Nanobody design against a Thalassomonas STAS/SEC14 domain-containing protein

The site on this Thalassomonas STAS/SEC14 domain-containing protein is a helical surface where nonpolar side chains lie among acidic and basic ones. A nanobody has to cover the nonpolar patches without leaving nearby charges stripped of water and unpaired. All structures here are modelled, and every effect on binding is a prediction drawn from them rather than a measurement.

Target sequence: MPYFCTWEAKGVYLRFSGVVTLAEVTESDDAMYEDPRFADIDYFIWDASKVTSLSLSDTQVDITAVRDMRVSLKKDRLKCAFIATEQRLIKQLEQYLEKTKALKICWQMALFQDIDRARQWLSE

Starting nanobody, the binder: QVQLQESGGGLEQPGGSLRLSCATSGVTGFLYSMGWYRQAPGKQRELVATFRLFKPIEYADFVEGRFTISRDNAKNTVYLQMNGLRPEDTAVYYCHAGFLDLRRPKLDHYWGQGTQVTVSS

Structure prediction before any mutation:
Amino acid sequence: MPYFCTWEAKGVYLRFSGVVTLAEVTESDDAMYEDPRFADIDYFIWDASKVTSLSLSDTQVDITAVRDMRVSLKKDRLKCAFIATEQRLIKQLEQYLEKTKALKICWQMALFQDIDRARQWLSE
Amino acid sequence: QVQLQESGGGLEQPGGSLRLSCATSGVTGFLYSMGWYRQAPGKQRELVATFRLFKPIEYADFVEGRFTISRDNAKNTVYLQMNGLRPEDTAVYYCHAGFLDLRRPKLDHYWGQGTQVTVSS
């Protein structure tokens, strides 16, 4: 299982490692979105600092952004911290973030290269 | 299922105009792209004009500013205004739509049956 999910007092920590597929991204998101606790969290950490490969086509990135937009219509307050260190993944996440902005998703979203910076931002 | 209903084709003189329309019914996904392709006898189907999520409108080079694509987002309907028609525009014009199936997830493609445009010499 290339991902690990921990529910925290006010958020979710989701960590991926190694080679990650669209199916795993979709499955982990749905598991969180469908959990009754999701309505009460303030933040979500998407930790891909140990990911070596996650390659989504433009269409697959677009699908992911539209899926998140649909969720944001029912969950109007969330801070999302994305963590990546691999340059190709950072570029792909930047493209994803641009598309979420174009869709006017109301969540606060930011990209970091380490967990400490992400946690600092979430406490602001 | 998703169905595409084309209309507006016909016979015209060189320099004339036609307006094609394509309405979508049976929608079960998120509209990703919609537009027009054409196919003349003995030739491959080629893009004419398309809307696509996150992208500017795309026109084929041969359009040369003569055709304009537009849409009505509320009705999932796309139009192609064809002005300055030439005999080489003679073809069957096909509506195409791409819908995102957010559950599988994937992009599904749909085609209409086509409408004939004929420009006489």

Residues are numbered sequentially along each chain, not by an antibody scheme. Each mutant is made from the best design so far, initially the starting nanobody, and compared with it.

1. F30W, F54Y and L100F enlarge nonpolar side chains in all three binding loops. Binder Phe30 rests on target Val66, Phe54 on target Asp62, Lys99, Ala102 and Leu103, and Leu100 on target Ile63 and Val66. The predicted effect is strongly negative. No reliable pose emerges, so crowding around target Val66 is only a possible cause.

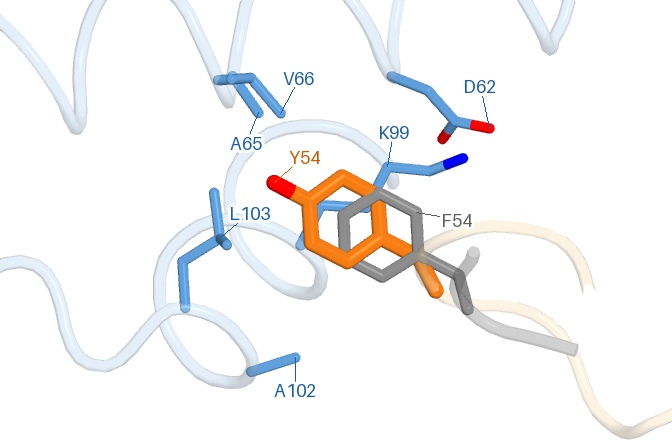
F54Y near target Asp62, Lys99, Ala102 and Leu103, with the old side chain gray, the new one orange and target residues blue. Throughout, dashed lines are the polar contacts of just the one model drawn; the text follows the consensus of the predictions, so the two can differ.

2. F30Y adds a hydroxyl to the binder ring on target Val66, while F54W widens the ring lying between target Asp62 and Leu103. The modelled interface deteriorates sharply, leaving no dependable pose. Tryptophan may be too broad for position 54, although the swaps cannot be separated here.

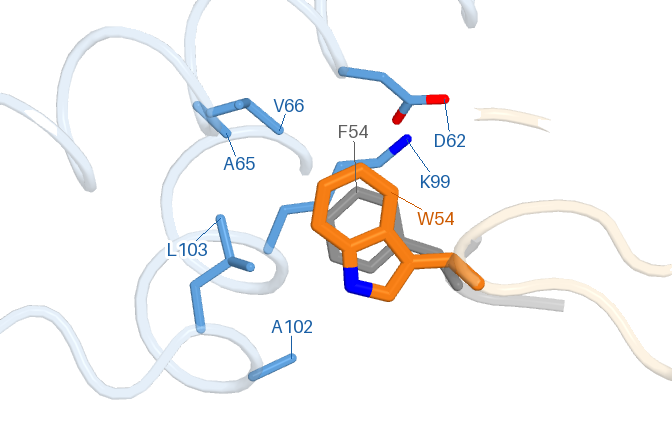
F54W beside target Asp62, Val66, Lys99 and Leu103.

3. L102W and P105W put tryptophans into CDR3. Binder Leu102 touches target Val66 and Arg67 and makes a backbone hydrogen bond to the latter, while Pro105 sits against target Leu22, Thr26 and Ile63. The pair is computed to be unfavorable. Trp105 adds target Gln60 and Arg67, and binder Phe30 and Leu53 gain contacts too. However, Trp102 trades Val66 and the hydrogen bond for target Arg70, and binder Leu107 leaves target Thr59. The bulky rings probably unseat the loop.

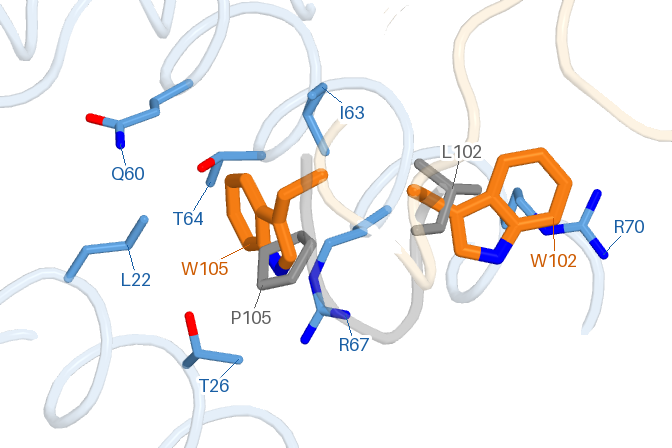
P105W and L102W with target Leu22, Thr26, Ile63, Arg67 and Arg70.

4. L53V shortens a CDR2 residue that grazes target Val66, and L107F places a ring where binder Leu107 meets target Thr59. This mutant is predicted to diminish binding greatly. It cannot be placed on the target with confidence, so the cause remains open.

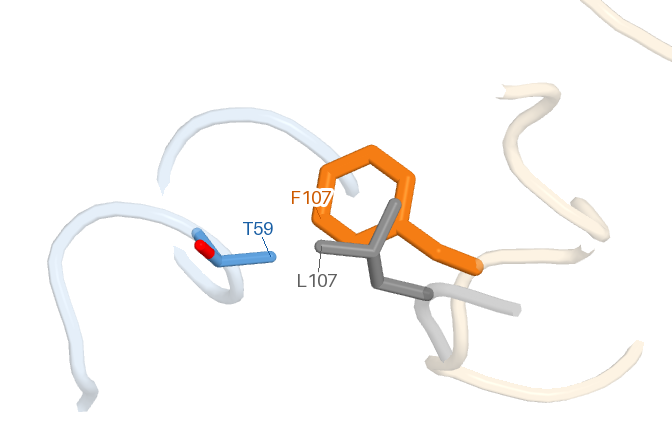
L107F next to target Thr59.

5. L100T, L102Q and L107T make the CDR3 leucines polar. Together these leucines cover target Thr59, Ile63, Val66 and Arg67. The predicted effect is heavily negative, and the pose becomes uncertain. Polar groups are costly to bury and probably suit the Ile63 and Val66 patch poorly.

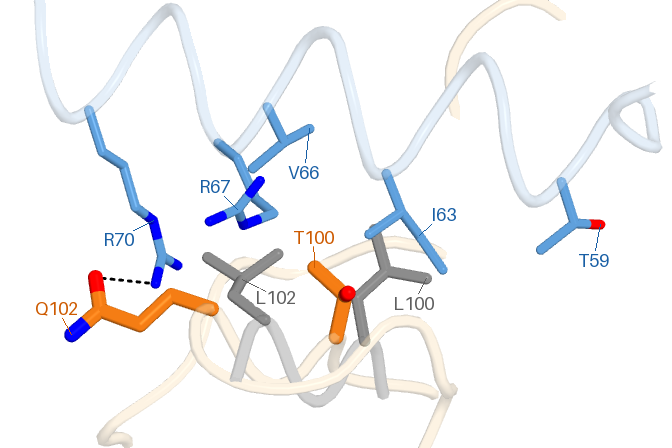
L102Q and L100T near target Ile63, Val66 and Arg67.

6. F30H and Y32L alter CDR1, where binder Phe30 touches target Val66, and Tyr32 lies on target Thr59 and Asp62, hydrogen bonding to the aspartate. The combination is computed to be highly unfavorable and yields no trustworthy pose. Leucine cannot supply that side-chain hydrogen bond, and histidine is more polar than phenylalanine, so either swap could contribute.

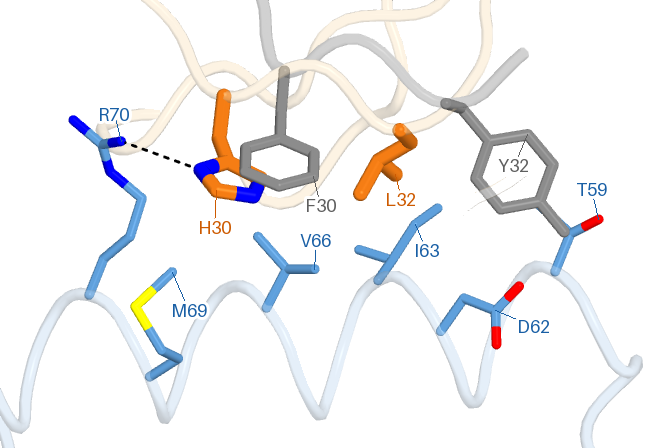
F30H and Y32L beside target Thr59, Asp62 and Val66.

7. F30Y returns at the ring touching target Val66, now with R103D, which reverses the charge of a binder residue that has no stable contact. The modelled interface improves, and both swaps are carried forward. Tyr30 reaches target Met69 as well as Val66, Asp103 forms a salt bridge with target Arg70, and binder Leu102 also settles against Arg70. Replacing possible repulsion with attraction is a plausible benefit, although neither swap is isolated. Since tyrosine is accommodated here, F54W becomes the likelier problem in mutant 2.

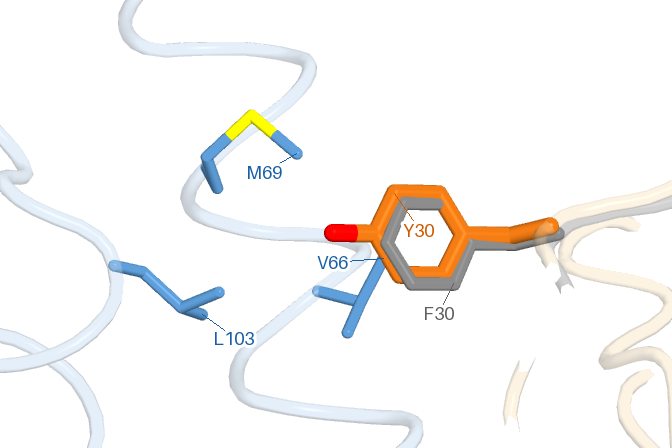
F30Y with target Val66, Met69 and Leu103.

8. Y32D replaces the binder tyrosine that now hydrogen bonds to both target Thr59 and Asp62, and K106I replaces a lysine at the edge of target Ile63. The predicted effect is negative. Asp32 lies close to the like charge of Asp62, suggesting repulsion, and Ile106 makes only glancing contact. Binder Lys55 gains a salt bridge to target Asp58, but the bridge to target Arg70 disappears, as does packing on target Val66 by Leu100 and on Thr59 by Leu107.

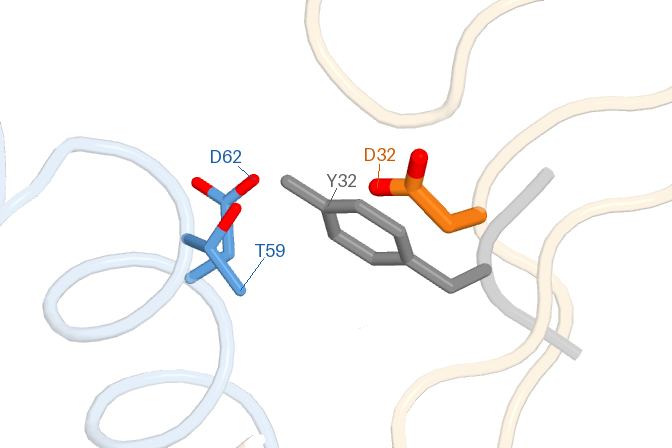
Y32D beside target Thr59 and Asp62.

9. Y30P removes the binder ring on target Val66 and Met69, and L100N puts an amide in place of the leucine on target Ile63 and Val66. The swaps are predicted to diminish binding severely, and no credible pose remains. Both probably take nonpolar cover from Val66, and proline may also distort CDR1.

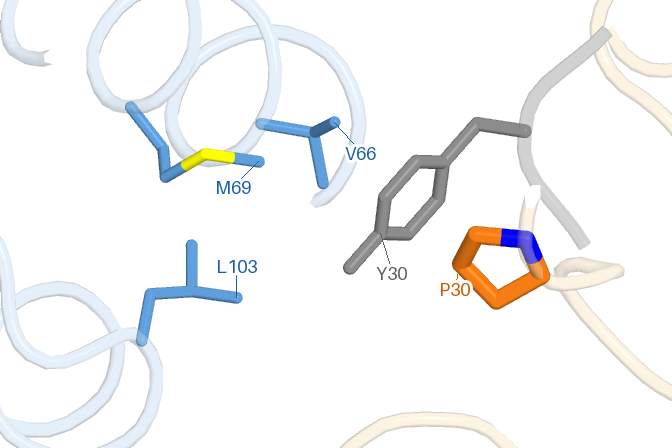
Y30P, laid onto the earlier design's pose, near target Val66, Met69 and Leu103.

10. K55R keeps the charge of a binder residue that just brushes target Asp58, while L107S shrinks the leucine on target Thr59. The modelled interface deteriorates badly, with no reliable placement. Lost packing at position 107 is a reasonable suspect, but arginine cannot be cleared.

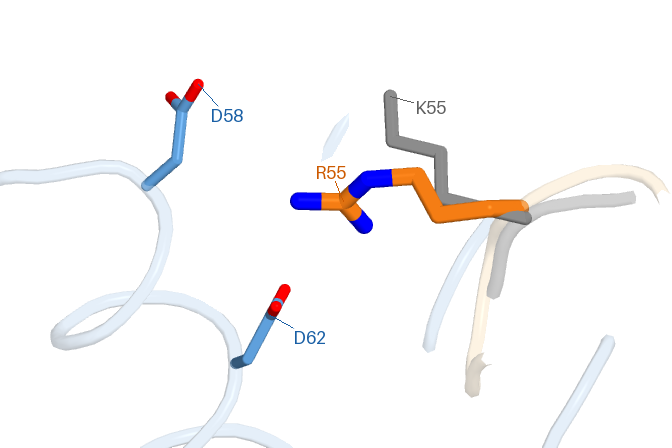
K55R near target Asp58 and Asp62.

11. F54L, L100F and D103G change the binder ring spanning target Asp62 to Leu103, the leucine on target Ile63 and Val66, and the partner of target Arg70. The set is computed to be very unfavorable, and its pose is unresolved. Glycine cannot keep the salt bridge, and the other swaps may fit their surfaces poorly.

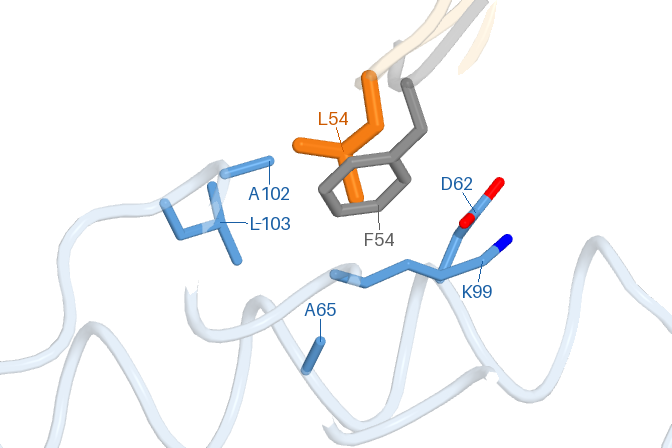
F54L with target Asp62, Lys99, Ala102 and Leu103.

12. L100T and L102P replace binder leucines that together cover target Ile63, Val66, Arg67 and Arg70, with Leu102 also bonding to Arg67 through its backbone. The predicted effect is strongly negative. Thr100 only skims Ile63 and Val66, and Pro102 retains Arg70 alone. The backbone hydrogen bond and the Arg70 salt bridge are lost, and binder Pro105 and Leu107 leave target Ile63 and Thr59. The smaller side chains seem to loosen much of CDR3.

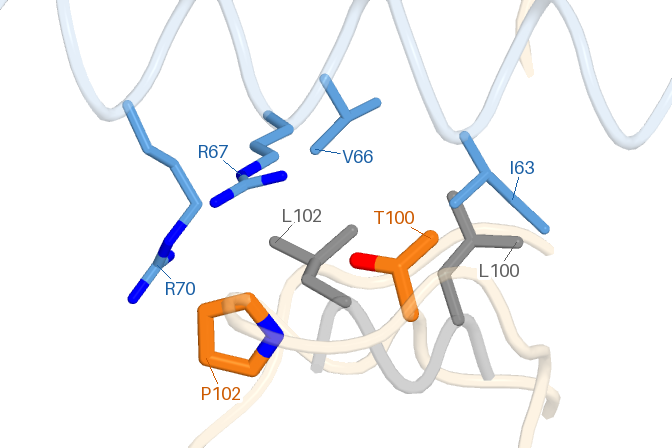
L102P and L100T against target Ile63, Val66, Arg67 and Arg70.

13. M34D introduces an acid at a binder position with no lasting target contact, and P105V replaces the proline on target Leu22, Thr26 and Ile63. The pair is predicted to boost binding, and the mutant becomes the best design so far. Val105 keeps Leu22 and Thr26 and exchanges Ile63 for target Arg67. A compact nonpolar side chain may fit here without the disruption seen in the tryptophan mutant. Asp34 makes no steady contact, so its share is unknown.

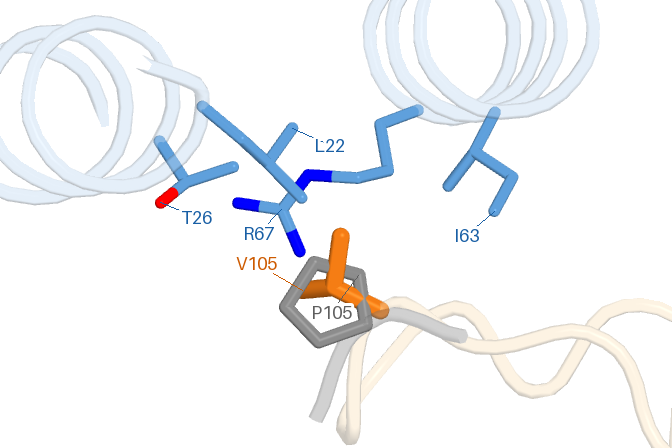
P105V among target Leu22, Thr26, Ile63 and Arg67.

14. L53H and F54L change CDR2, where binder Leu53 is marginally in touch with target Val66, and Phe54 lies on target Asp62, Lys99, Ala102 and Leu103. The modelled interface deteriorates greatly. His53 meets Asp62 and binder Lys55 pairs with target Asp58, but Leu54 holds only Ala102. Contacts farther away also go, including Tyr30 on target Met69 and the bridge to target Arg70. Leucine may be unable to span the helices as the flat ring does.

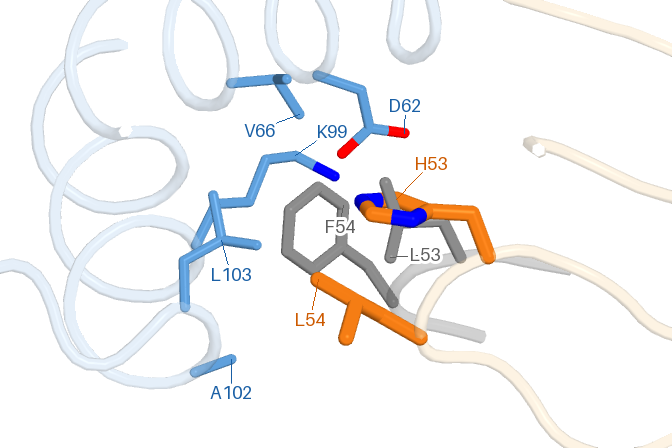
F54L and L53H near target Asp62, Val66, Ala102 and Leu103.

15. Y32R, L102P and L107A replace the binder tyrosine on target Thr59 and Asp62, the leucine on target Val66, Arg67 and Arg70, and the leucine on Thr59. The mutant is computed to be highly unfavorable. Arg32 nevertheless forms salt bridges with target Asp58 and Asp62, and Pro102 keeps the backbone hydrogen bond. Pro102 and binder Val105 both lose packing on Arg67, and Ala107 scarcely reaches the target. The new charge pairs apparently do not offset thinner CDR3 packing.

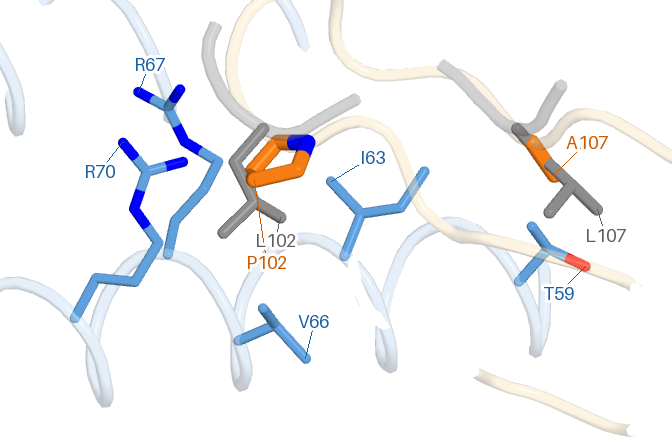
L102P and L107A beside target Thr59, Ile63, Val66 and Arg67.

16. F99Y, D108N and H109D alter binder CDR3 residues that make no persistent target contact. The predicted effect is positive, and all three swaps are kept. The new side chains also stay off the target, so contacts do not explain the gain. An effect on loop shape is possible.

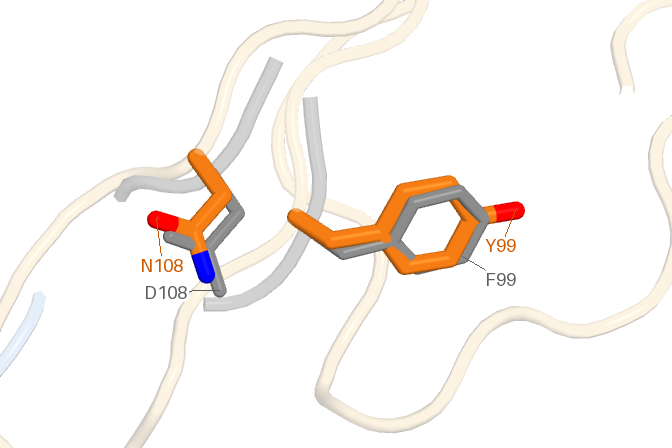
F99Y and D108N, with no target residue close enough to be drawn.

Mutant 16 is the best design overall, carrying F30Y, M34D, F99Y, R103D, P105V, D108N and H109D. It is predicted to bind far better than the starting nanobody, and its interface is modelled with confidence. In this model binder Arg52 forms a salt bridge with target Asp62, and Val105 touches target Ile63 as well as Leu22, Thr26 and Arg67.

Final sequence: QVQLQESGGGLEQPGGSLRLSCATSGVTGYLYSDGWYRQAPGKQRELVATFRLFKPIEYADFVEGRFTISRDNAKNTVYLQMNGLRPEDTAVYYCHAGYLDLDRVKLNDYWGQGTQVTVSS

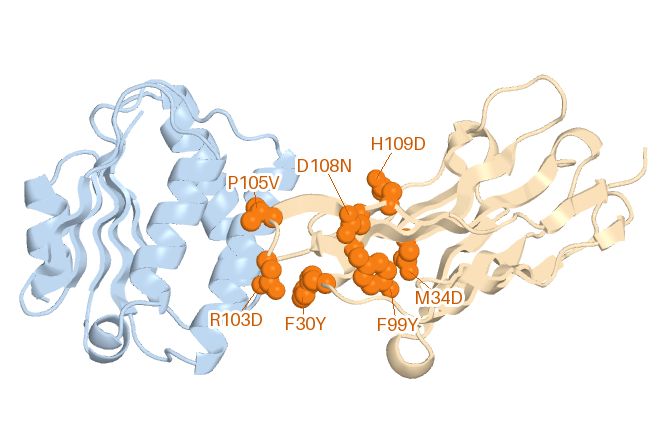
The final complex, with the target pale blue, the binder pale orange and side chains that differ from the start as orange spheres.

The predictions favor close nonpolar packing along the target helix from Thr59 to Arg70, with complementary polar groups around it. In the binder, this means leucines at 100, 102 and 107, a compact valine at 105, tyrosine at 30 over target Val66 and Met69, and phenylalanine at 54 reaching target Ala102 and Leu103. Binder Tyr32 and Arg52 satisfy target Asp62, while an acid at binder position 103 pairs with target Arg70.

Because the swaps come in groups, the cautions for individual positions are inferences. The models disfavor shrinking the CDR3 leucines or making them polar, adding bulky rings at the CDR3 contacts, replacing Phe54, and placing an acid beside target Asp62. They also suggest avoiding new salt bridges when these come at the expense of the central packing.